# A nanobody against a Bradyrhizobium cupin

The target is a cupin type-2 domain-containing protein from Bradyrhizobium, possibly represented here by a single domain. The site combines strands, rich in hydrophobic side chains, with neighboring loops. All structures and binding effects described here were computed, not measured.

Target sequence: MKWCLGVLIAGVLISAASAQDSPFRKELKRADLSGTNMEVITSINEIKPGDSSALHVHHGEESFYVVSGGTIELPDGKQVPFPTGTTGINRRDVPHGAFKVVGDKPIVYLSTHIVDKGVPLYDTPK

Starting nanobody: QVQLVESGGGLVQVGGSLRLSCVVSGSYFGISEIGWYRQAPGKRREMVADINFFGYAHYAGSVKGRFTISRDNAKKTSYLQMNNVKPEDTGVYYCRLADSSSYWGQGTQVTVSS

The two are predicted to dock like this:
């Protein structure tokens, strides 16, 4: 049924990602975390003005670094800076990522997930 | 340039409640993670709770279900509501801004008495 979503090959980011998927994430590297049942996934993420990231969790930690910052709008409508150089760690199973990119340029950030193997990288908060 | 000031510590009886506050100045609070830590005499400083910008919290197992962390981004303030306190909750409570380097408050003493 790959023809029912004929835009998959276009790579166009036109809408907010669901909690299970992120069309904004491009995987760069993946490897087993030695001595564990976890894996390491490095990705680059690009979210254009008008696009939104959905609230989600990961089953492990995510480290991130903002390569090119901008302004985000939170669910309450407040606009706040998300500057270049911002870093953080999203903890295992703690919800995060609910925002819309606003202004005139994309937000680009590098992320590294250290997560359980064999489960979806994105999951719905519960 | 970043300063954190805790308040609300004091004496509380076992099973009682206490609310701690941490006011942050000198930096934009909105993207930062705020954490509460505690240190009992002769012990290492340990994480109690932290809260991300979106209002989602993580708790140490020893306090889960009894303590609640919250934040008010407009007031640049984090709160730690301590309910059903136990003797092991005695210690100096510190707030930490996890945005950059080691910004810590001066600490506020909590003493749980029987």
């Amino acid at each position: 049924m790959k023809w029912c979503l004929g835009v998959l090959i276009a790579g166009v980011l036109i809408s907010a990602a669901s909690a299970q998927d992120s069309p904004f994430r491009k995987e760069l590297k993946r490897a087993d975390l030695s001595g564990t049942n976890m894996e390491v996934i490095t990705s680059i993420n690009e979210i254009k003005p008008g696009d939104s990231s959905a609230l989600h969790v990961h089953h492990g930690e995510e480290s991130f670094y903002v390569v090119s910052g901008g302004t985000i709008e939170l669910p309450d409508g407040k606009q706040v800076p998300f500057p270049t150089g911002t870093t953080g760690i999203n903890r295992r199973d703690v919800p995060h990522g609910a925002f819309k990119v606003v202004g005139d340029k994309p937000i680009v950030y590098l992320s590294t997930h250290i997560v359980d193997k064999g489960v979806p990288l994105y999951d719905t908060p519960k | 340039q970043v300063q954190l000031v805790e308040s609300g510590g004091g004496l509380v009886q076992v099973g009682g409640s206490l609310r701690l506050s941490c006011v942050v100045s000198g930096s934009y609070f909105g993207i930062s993670e705020i954490g509460w830590y505690r240190q009992a005499p002769g012990k290492r400083r340990e994480m109690v709770a932290d809260i991300n910008f979106f209002g989602y919290a993580h708790y140490a197992g020893s306090v889960k279900g009894r303590f609640t962390i919250s934040r008010d981004n407009a007031k640049k303030t984090s709160y730690l509501q301590m309910n059903n306190v136990k003797p092991e909750d005695t210690g100096v409570y510190y707030c930490r801004l996890a945005d950059s380097s080691s910004y810590w408050g001066q600490g506020t003493q909590v003493t749980v008495s029987s």

Residues are numbered sequentially along each chain, not by an antibody scheme. All mutations were in the binder, and each variant was built on and compared with the baseline, the best design up to that point.

## The CDR2 loop

F53M changed a CDR2 residue whose contacts were unknown, because the starting design could not be placed reliably on the target. It produced tighter predicted binding and became the baseline. M53 lay against target F82, where a flexible hydrophobic chain may have fitted more easily than a rigid ring.

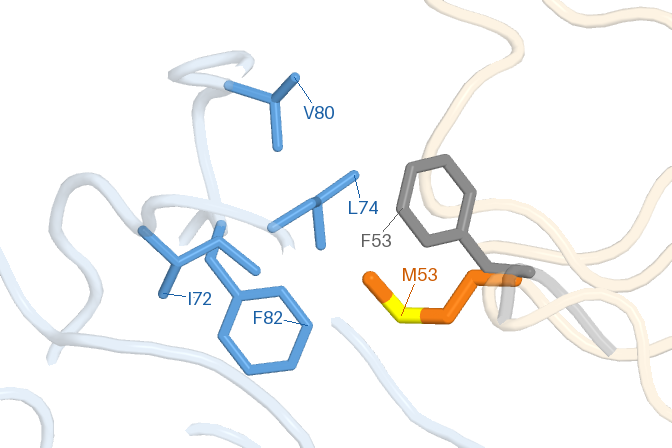
F53M near target I72, L74, V80 and F82, with the old side chain gray, the new one orange and target residues blue. These views use one predicted model apiece and draw its polar contacts as dashes; the text follows the consensus of the predictions, so the two can differ.

Y56K replaced a CDR2 tyrosine that rested on target L55 and P95. The predicted outcome was a large loss of affinity, and the variant was dropped. No reliable pose remained. Aromatic rings pack well against leucine and proline, and a slender, charged lysine was probably a poor substitute.

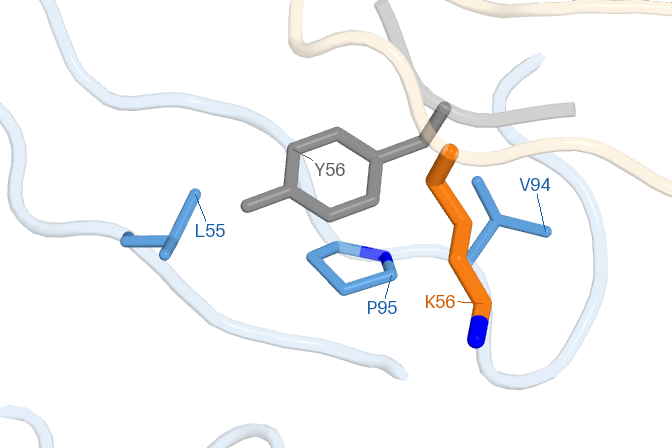
Y56K with target L55, V94 and P95.

## CDR3, CDR1 and the facing strand

S100Q lengthened a CDR3 residue that only grazed target G85. Predicted affinity rose, and the mutation was kept. Q100 contacted target P83 and G85 and hydrogen-bonded to the backbone of T84. Its longer reach apparently outweighed the loss of one hydrogen bond between binder D99 and target T87.

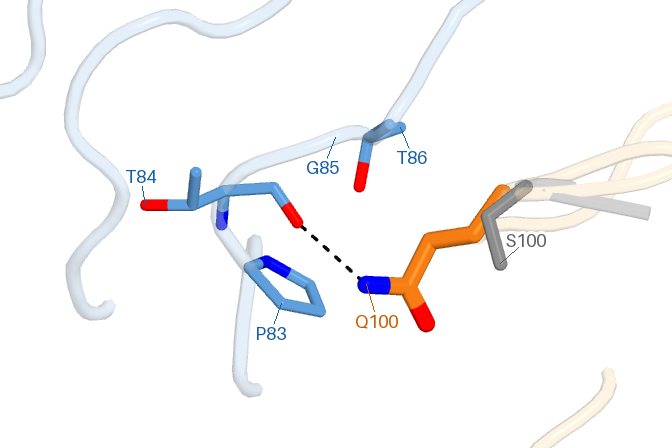
S100Q with target P83, T84, G85 and T86.

E33I removed a CDR1 glutamate that hydrogen-bonded to the backbone of target I89. It gave looser predicted binding and was discarded. I33 hardly reached I89. Binder M53 gained contact with target L74, but H58 left target V94, and D99 and Q100 lost their hydrogen bonds to target T87 and T84. The cost may therefore have arisen beyond the mutated position.

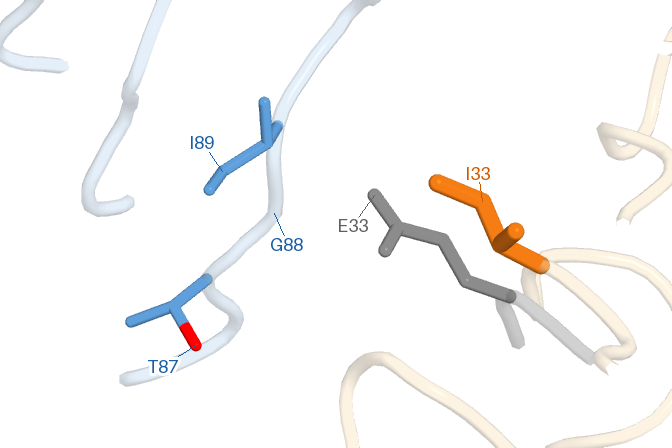
E33I with target T87, G88 and I89.

S101G altered a CDR3 serine with no stable target contact. The prediction was essentially no change in affinity, and serine stayed. Glycine made no contact either, and binder H58 lost its packing on target V94 at no evident cost.

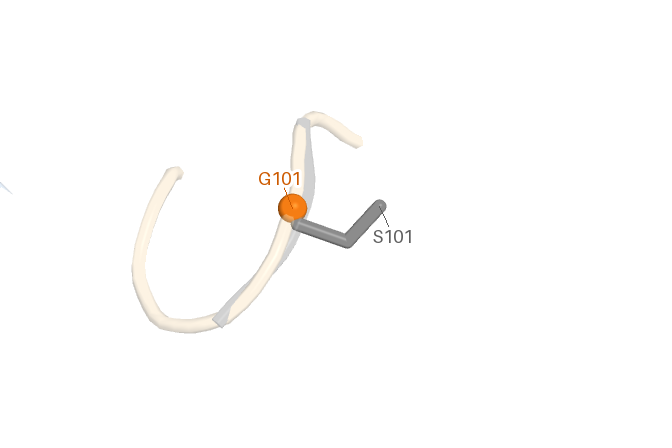
S101G, with no target residue close enough to be drawn.

## The loop around target G97 and the strand around T87

F54N replaced a CDR2 ring that lay across target H96, G97 and A98. Predicted affinity rose, making this the baseline. N54 packed against target L55 and A98 and hydrogen-bonded to the backbone of G97 and A98. Binder M53 gained target I72, L74 and F99, while I31 left target V80 and P83. The small amide probably satisfied exposed backbone groups and let its neighbor settle onto the hydrophobic side chains.

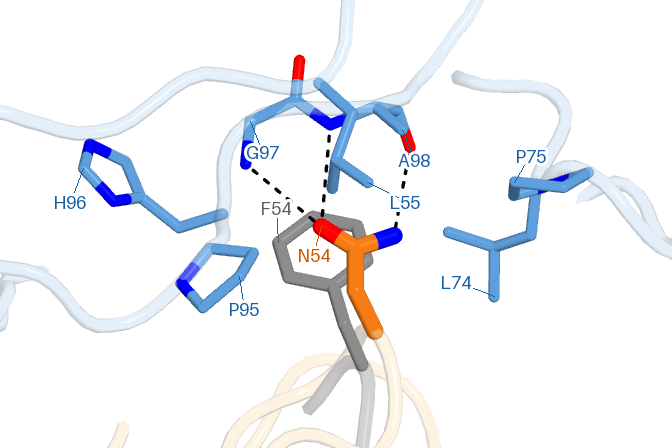
F54N with target L55, L74, P75 and P95 through A98.

D99S changed a CDR3 residue joined to target T87 by a hydrogen bond between backbones. Predicted binding was equivalent, so the baseline stood. S99 kept the bond, which does not directly involve the side chain.

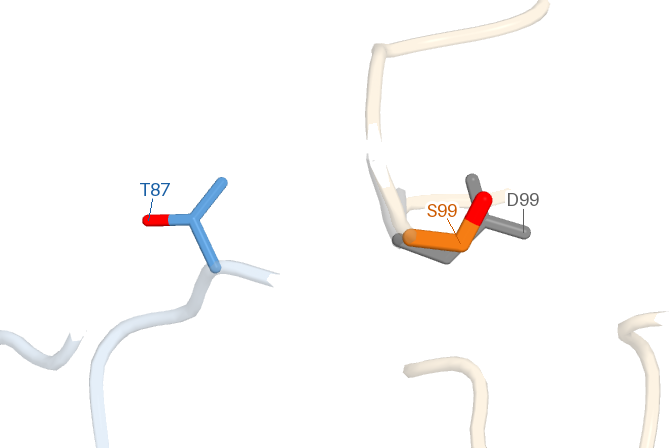
D99S with target T87.

E33I was tried on this newer baseline, where E33 only brushed target I89. The predicted outcome was a loss of affinity, and glutamate stayed. I33 packed against target G88, and binder I31 regained target P83. However, D99 lost its bond to target T87, and Q100 lost both target P83 and its bond to T84. Disturbance of CDR3 again seemed the likely cost.

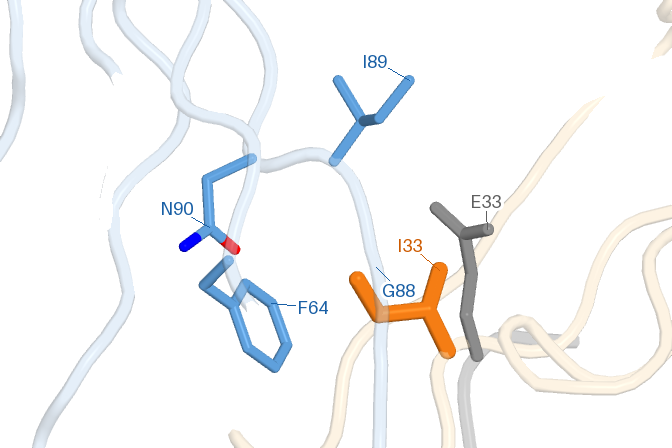
E33I with target F64, G88, I89 and N90.

## Across the three binding loops

N52Q, Y56K and H58W changed CDR2 together. N52 had hydrogen-bonded to the backbone of target P95, Y56 had covered L55 and P95, and H58 had leaned on R91. Predicted affinity fell sharply, and the set was rejected. The pose became unreliable. Y56K alone had done this earlier and may have sufficed, leaving the other two mutations unjudged.

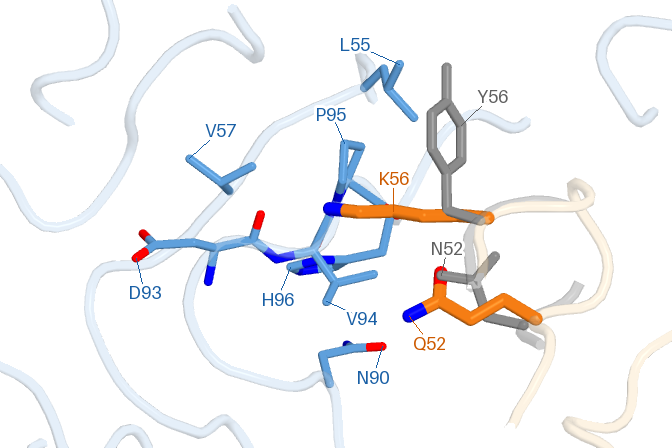
Y56K and N52Q, laid onto the earlier design's pose, with target L55, V57, N90 and D93 through H96.

The next variant combined Y28N, A98E and D99S. In CDR1, Y28 had rested on target P81; in CDR3, A98 had no stable contact and D99 paired with the target T87 backbone. Predicted binding was equivalent, and none was adopted. N28 kept the P81 contact and added a hydrogen bond to its backbone, perhaps offsetting the smaller packing surface. E98 found no steady partner, and S99 kept the pairing.

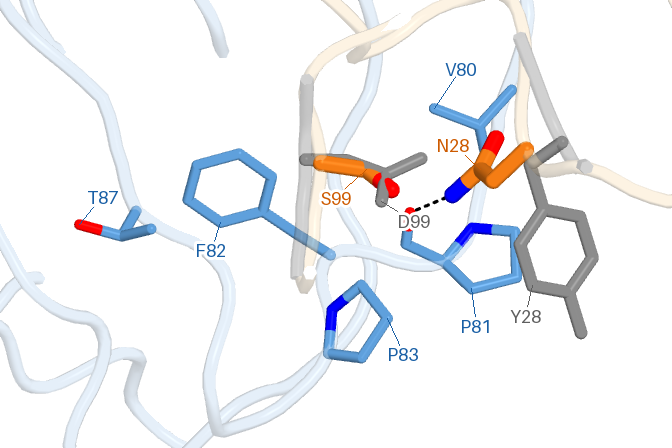
Y28N and D99S with target V80 through P83 and T87.

G30A was then combined with A98E and D99S. In CDR1, G30 had grazed target L74, and the two CDR3 residues began as before. The prediction was a gain of affinity, and all three were carried forward. A30 packed against target V80, while E98 and S99 left the CDR3 contacts unchanged. The added methyl group was a plausible contributor, but G30A was never tested alone.

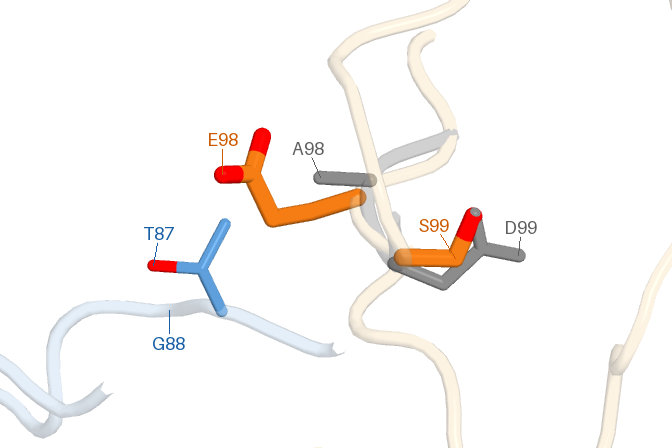
D99S and A98E with target T87 and G88.

E33I was applied to this baseline, with E33 still just brushing target I89. Predicted affinity stayed about level, and glutamate was retained. I33 lightly touched target G88 and I89, and this time the CDR3 hydrogen bonds survived. That supported the inference that the earlier penalties were indirect.

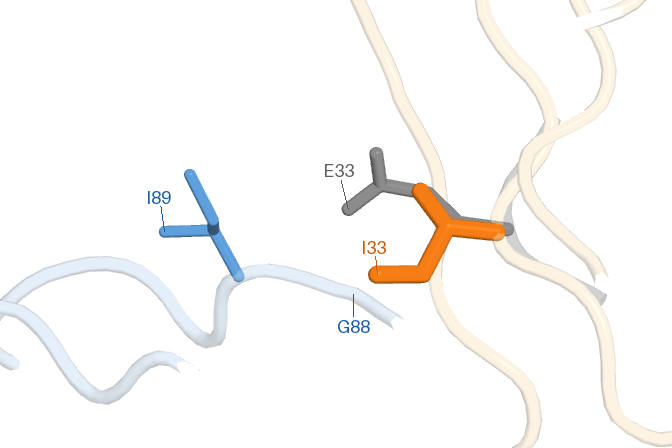
E33I with target G88 and I89.

S101G was also revisited, with S101 still lacking a stable contact. It produced equivalent predicted binding and was not kept. Glycine likewise found no partner, suggesting that this position contributed little.

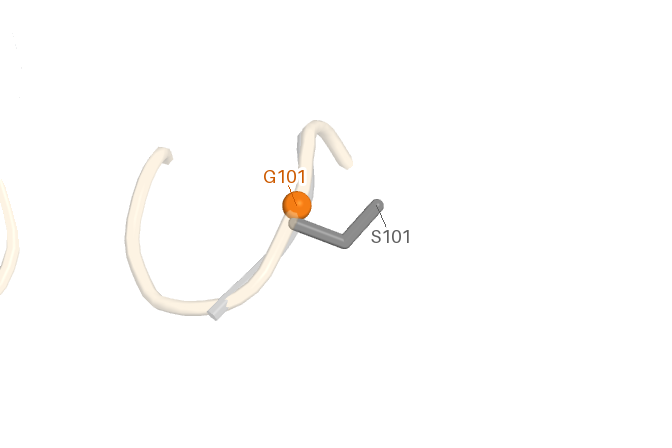
S101G, with no target residue near enough to show.

N54L, S99D and Q100F came together. N54 had contacted target L55 and A98 and bonded to the G97 and A98 backbone. S99 had paired with target T87, and Q100 had contacted P83 and G85 and bonded to T84. The predicted outcome was a loss of affinity, so the baseline stood.

L54 packed against target P75, H96 and A98, and F100 against P83, G85 and T86, but neither side chain could hydrogen-bond. D99 kept the pairing. Binder I31 and M53 both left target I72, and M53 also left L74. The lost bonds and packing probably mattered, although no single mutation could be blamed.

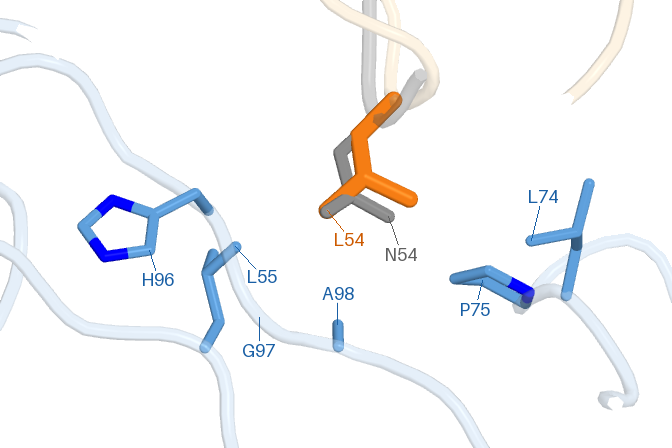
N54L with target L55, L74, P75, H96, G97 and A98.

## The surface around target R91 and P95

H58A shortened the CDR2 residue that leaned on target R91. Predicted affinity stayed about level, and histidine remained. A58 only skimmed target R91 and V94, so the ring's packing was apparently dispensable.

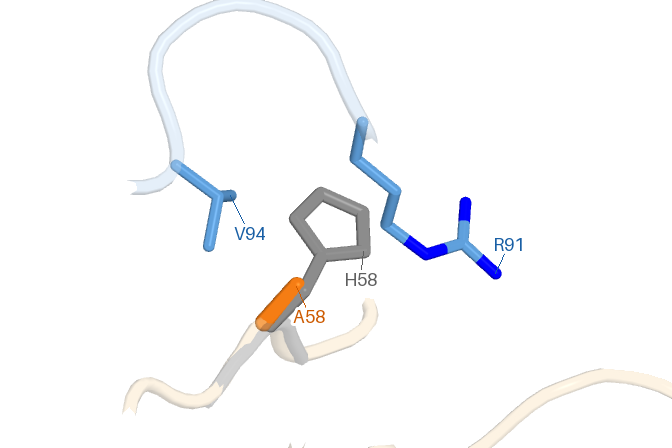
H58A with target R91 and V94.

N52F replaced the CDR2 asparagine bonded to the backbone of target P95. It produced far looser predicted binding and was rejected. No dependable pose emerged. Phenylalanine could not supply the hydrogen bond and may also have been too bulky.

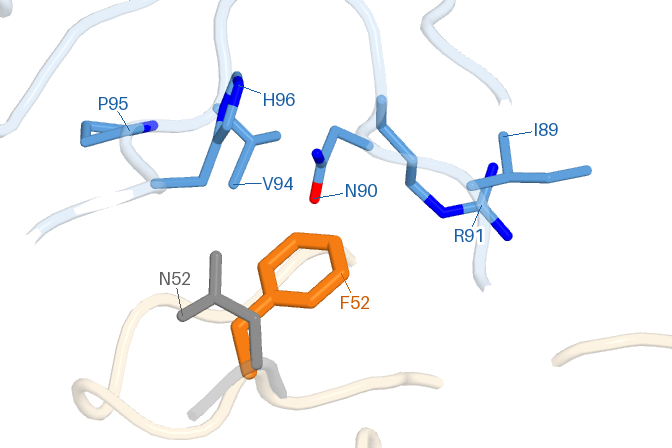
N52F, laid onto the earlier design's pose, with target I89 through R91 and V94 through H96.

Y56W enlarged the CDR2 ring resting on target L55 and P95. The prediction was essentially no change in affinity, and tyrosine stayed. W56 covered the same two residues. Together with the lysine result, this suggested a need for a broad aromatic face rather than tyrosine specifically.

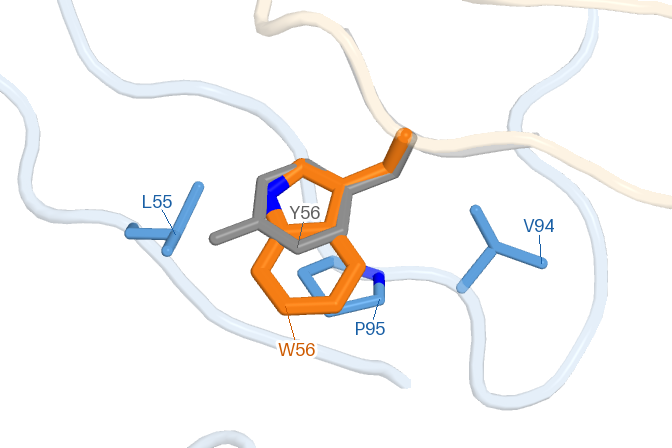
Y56W with target L55, V94 and P95.

## The whole interface

The best design carried G30A, F53M, F54N, A98E, D99S and S100Q. It was predicted to bind far better than the starting nanobody, with a confidently modelled interface.

Final nanobody: QVQLVESGGGLVQVGGSLRLSCVVSGSYFAISEIGWYRQAPGKRREMVADINMNGYAHYAGSVKGRFTISRDNAKKTSYLQMNNVKPEDTGVYYCRLESQSSYWGQGTQVTVSS

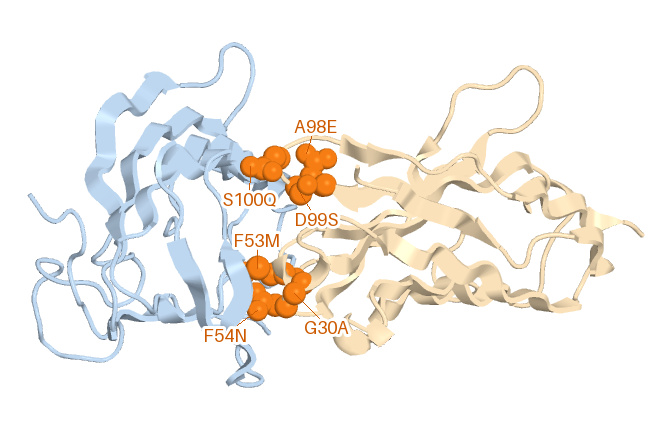
The final complex, with the target pale blue, the binder pale orange and side chains that differ from the start as orange spheres.

The predictions favored hydrophobic side chains against the target's hydrophobic surface: binder M53 on I72, L74 and F99, I31 on I72 and F82, A30 on V80, and an aromatic residue at 56 on L55 and P95. Against exposed loop backbone, they favored amides: binder N52 at target P95, N54 at G97 and A98, and Q100 at T84.

Binder position 99 paired with target T87 through its backbone and accepted serine or aspartate. Binder D50 formed a salt bridge with target R91, although its importance was untested. Binder positions 58 and 101 tolerated smaller residues, and Y28, against target P81 and P83, appeared replaceable in the one combination tried.

The predictions argued most strongly against lysine at binder position 56 and phenylalanine at 52. They also disfavored replacing the amides at 54 and 100 together with hydrophobic groups, and isoleucine at 33 never helped. Overall, they favored covering the hydrophobic side chains while preserving hydrogen bonds to the surrounding backbone.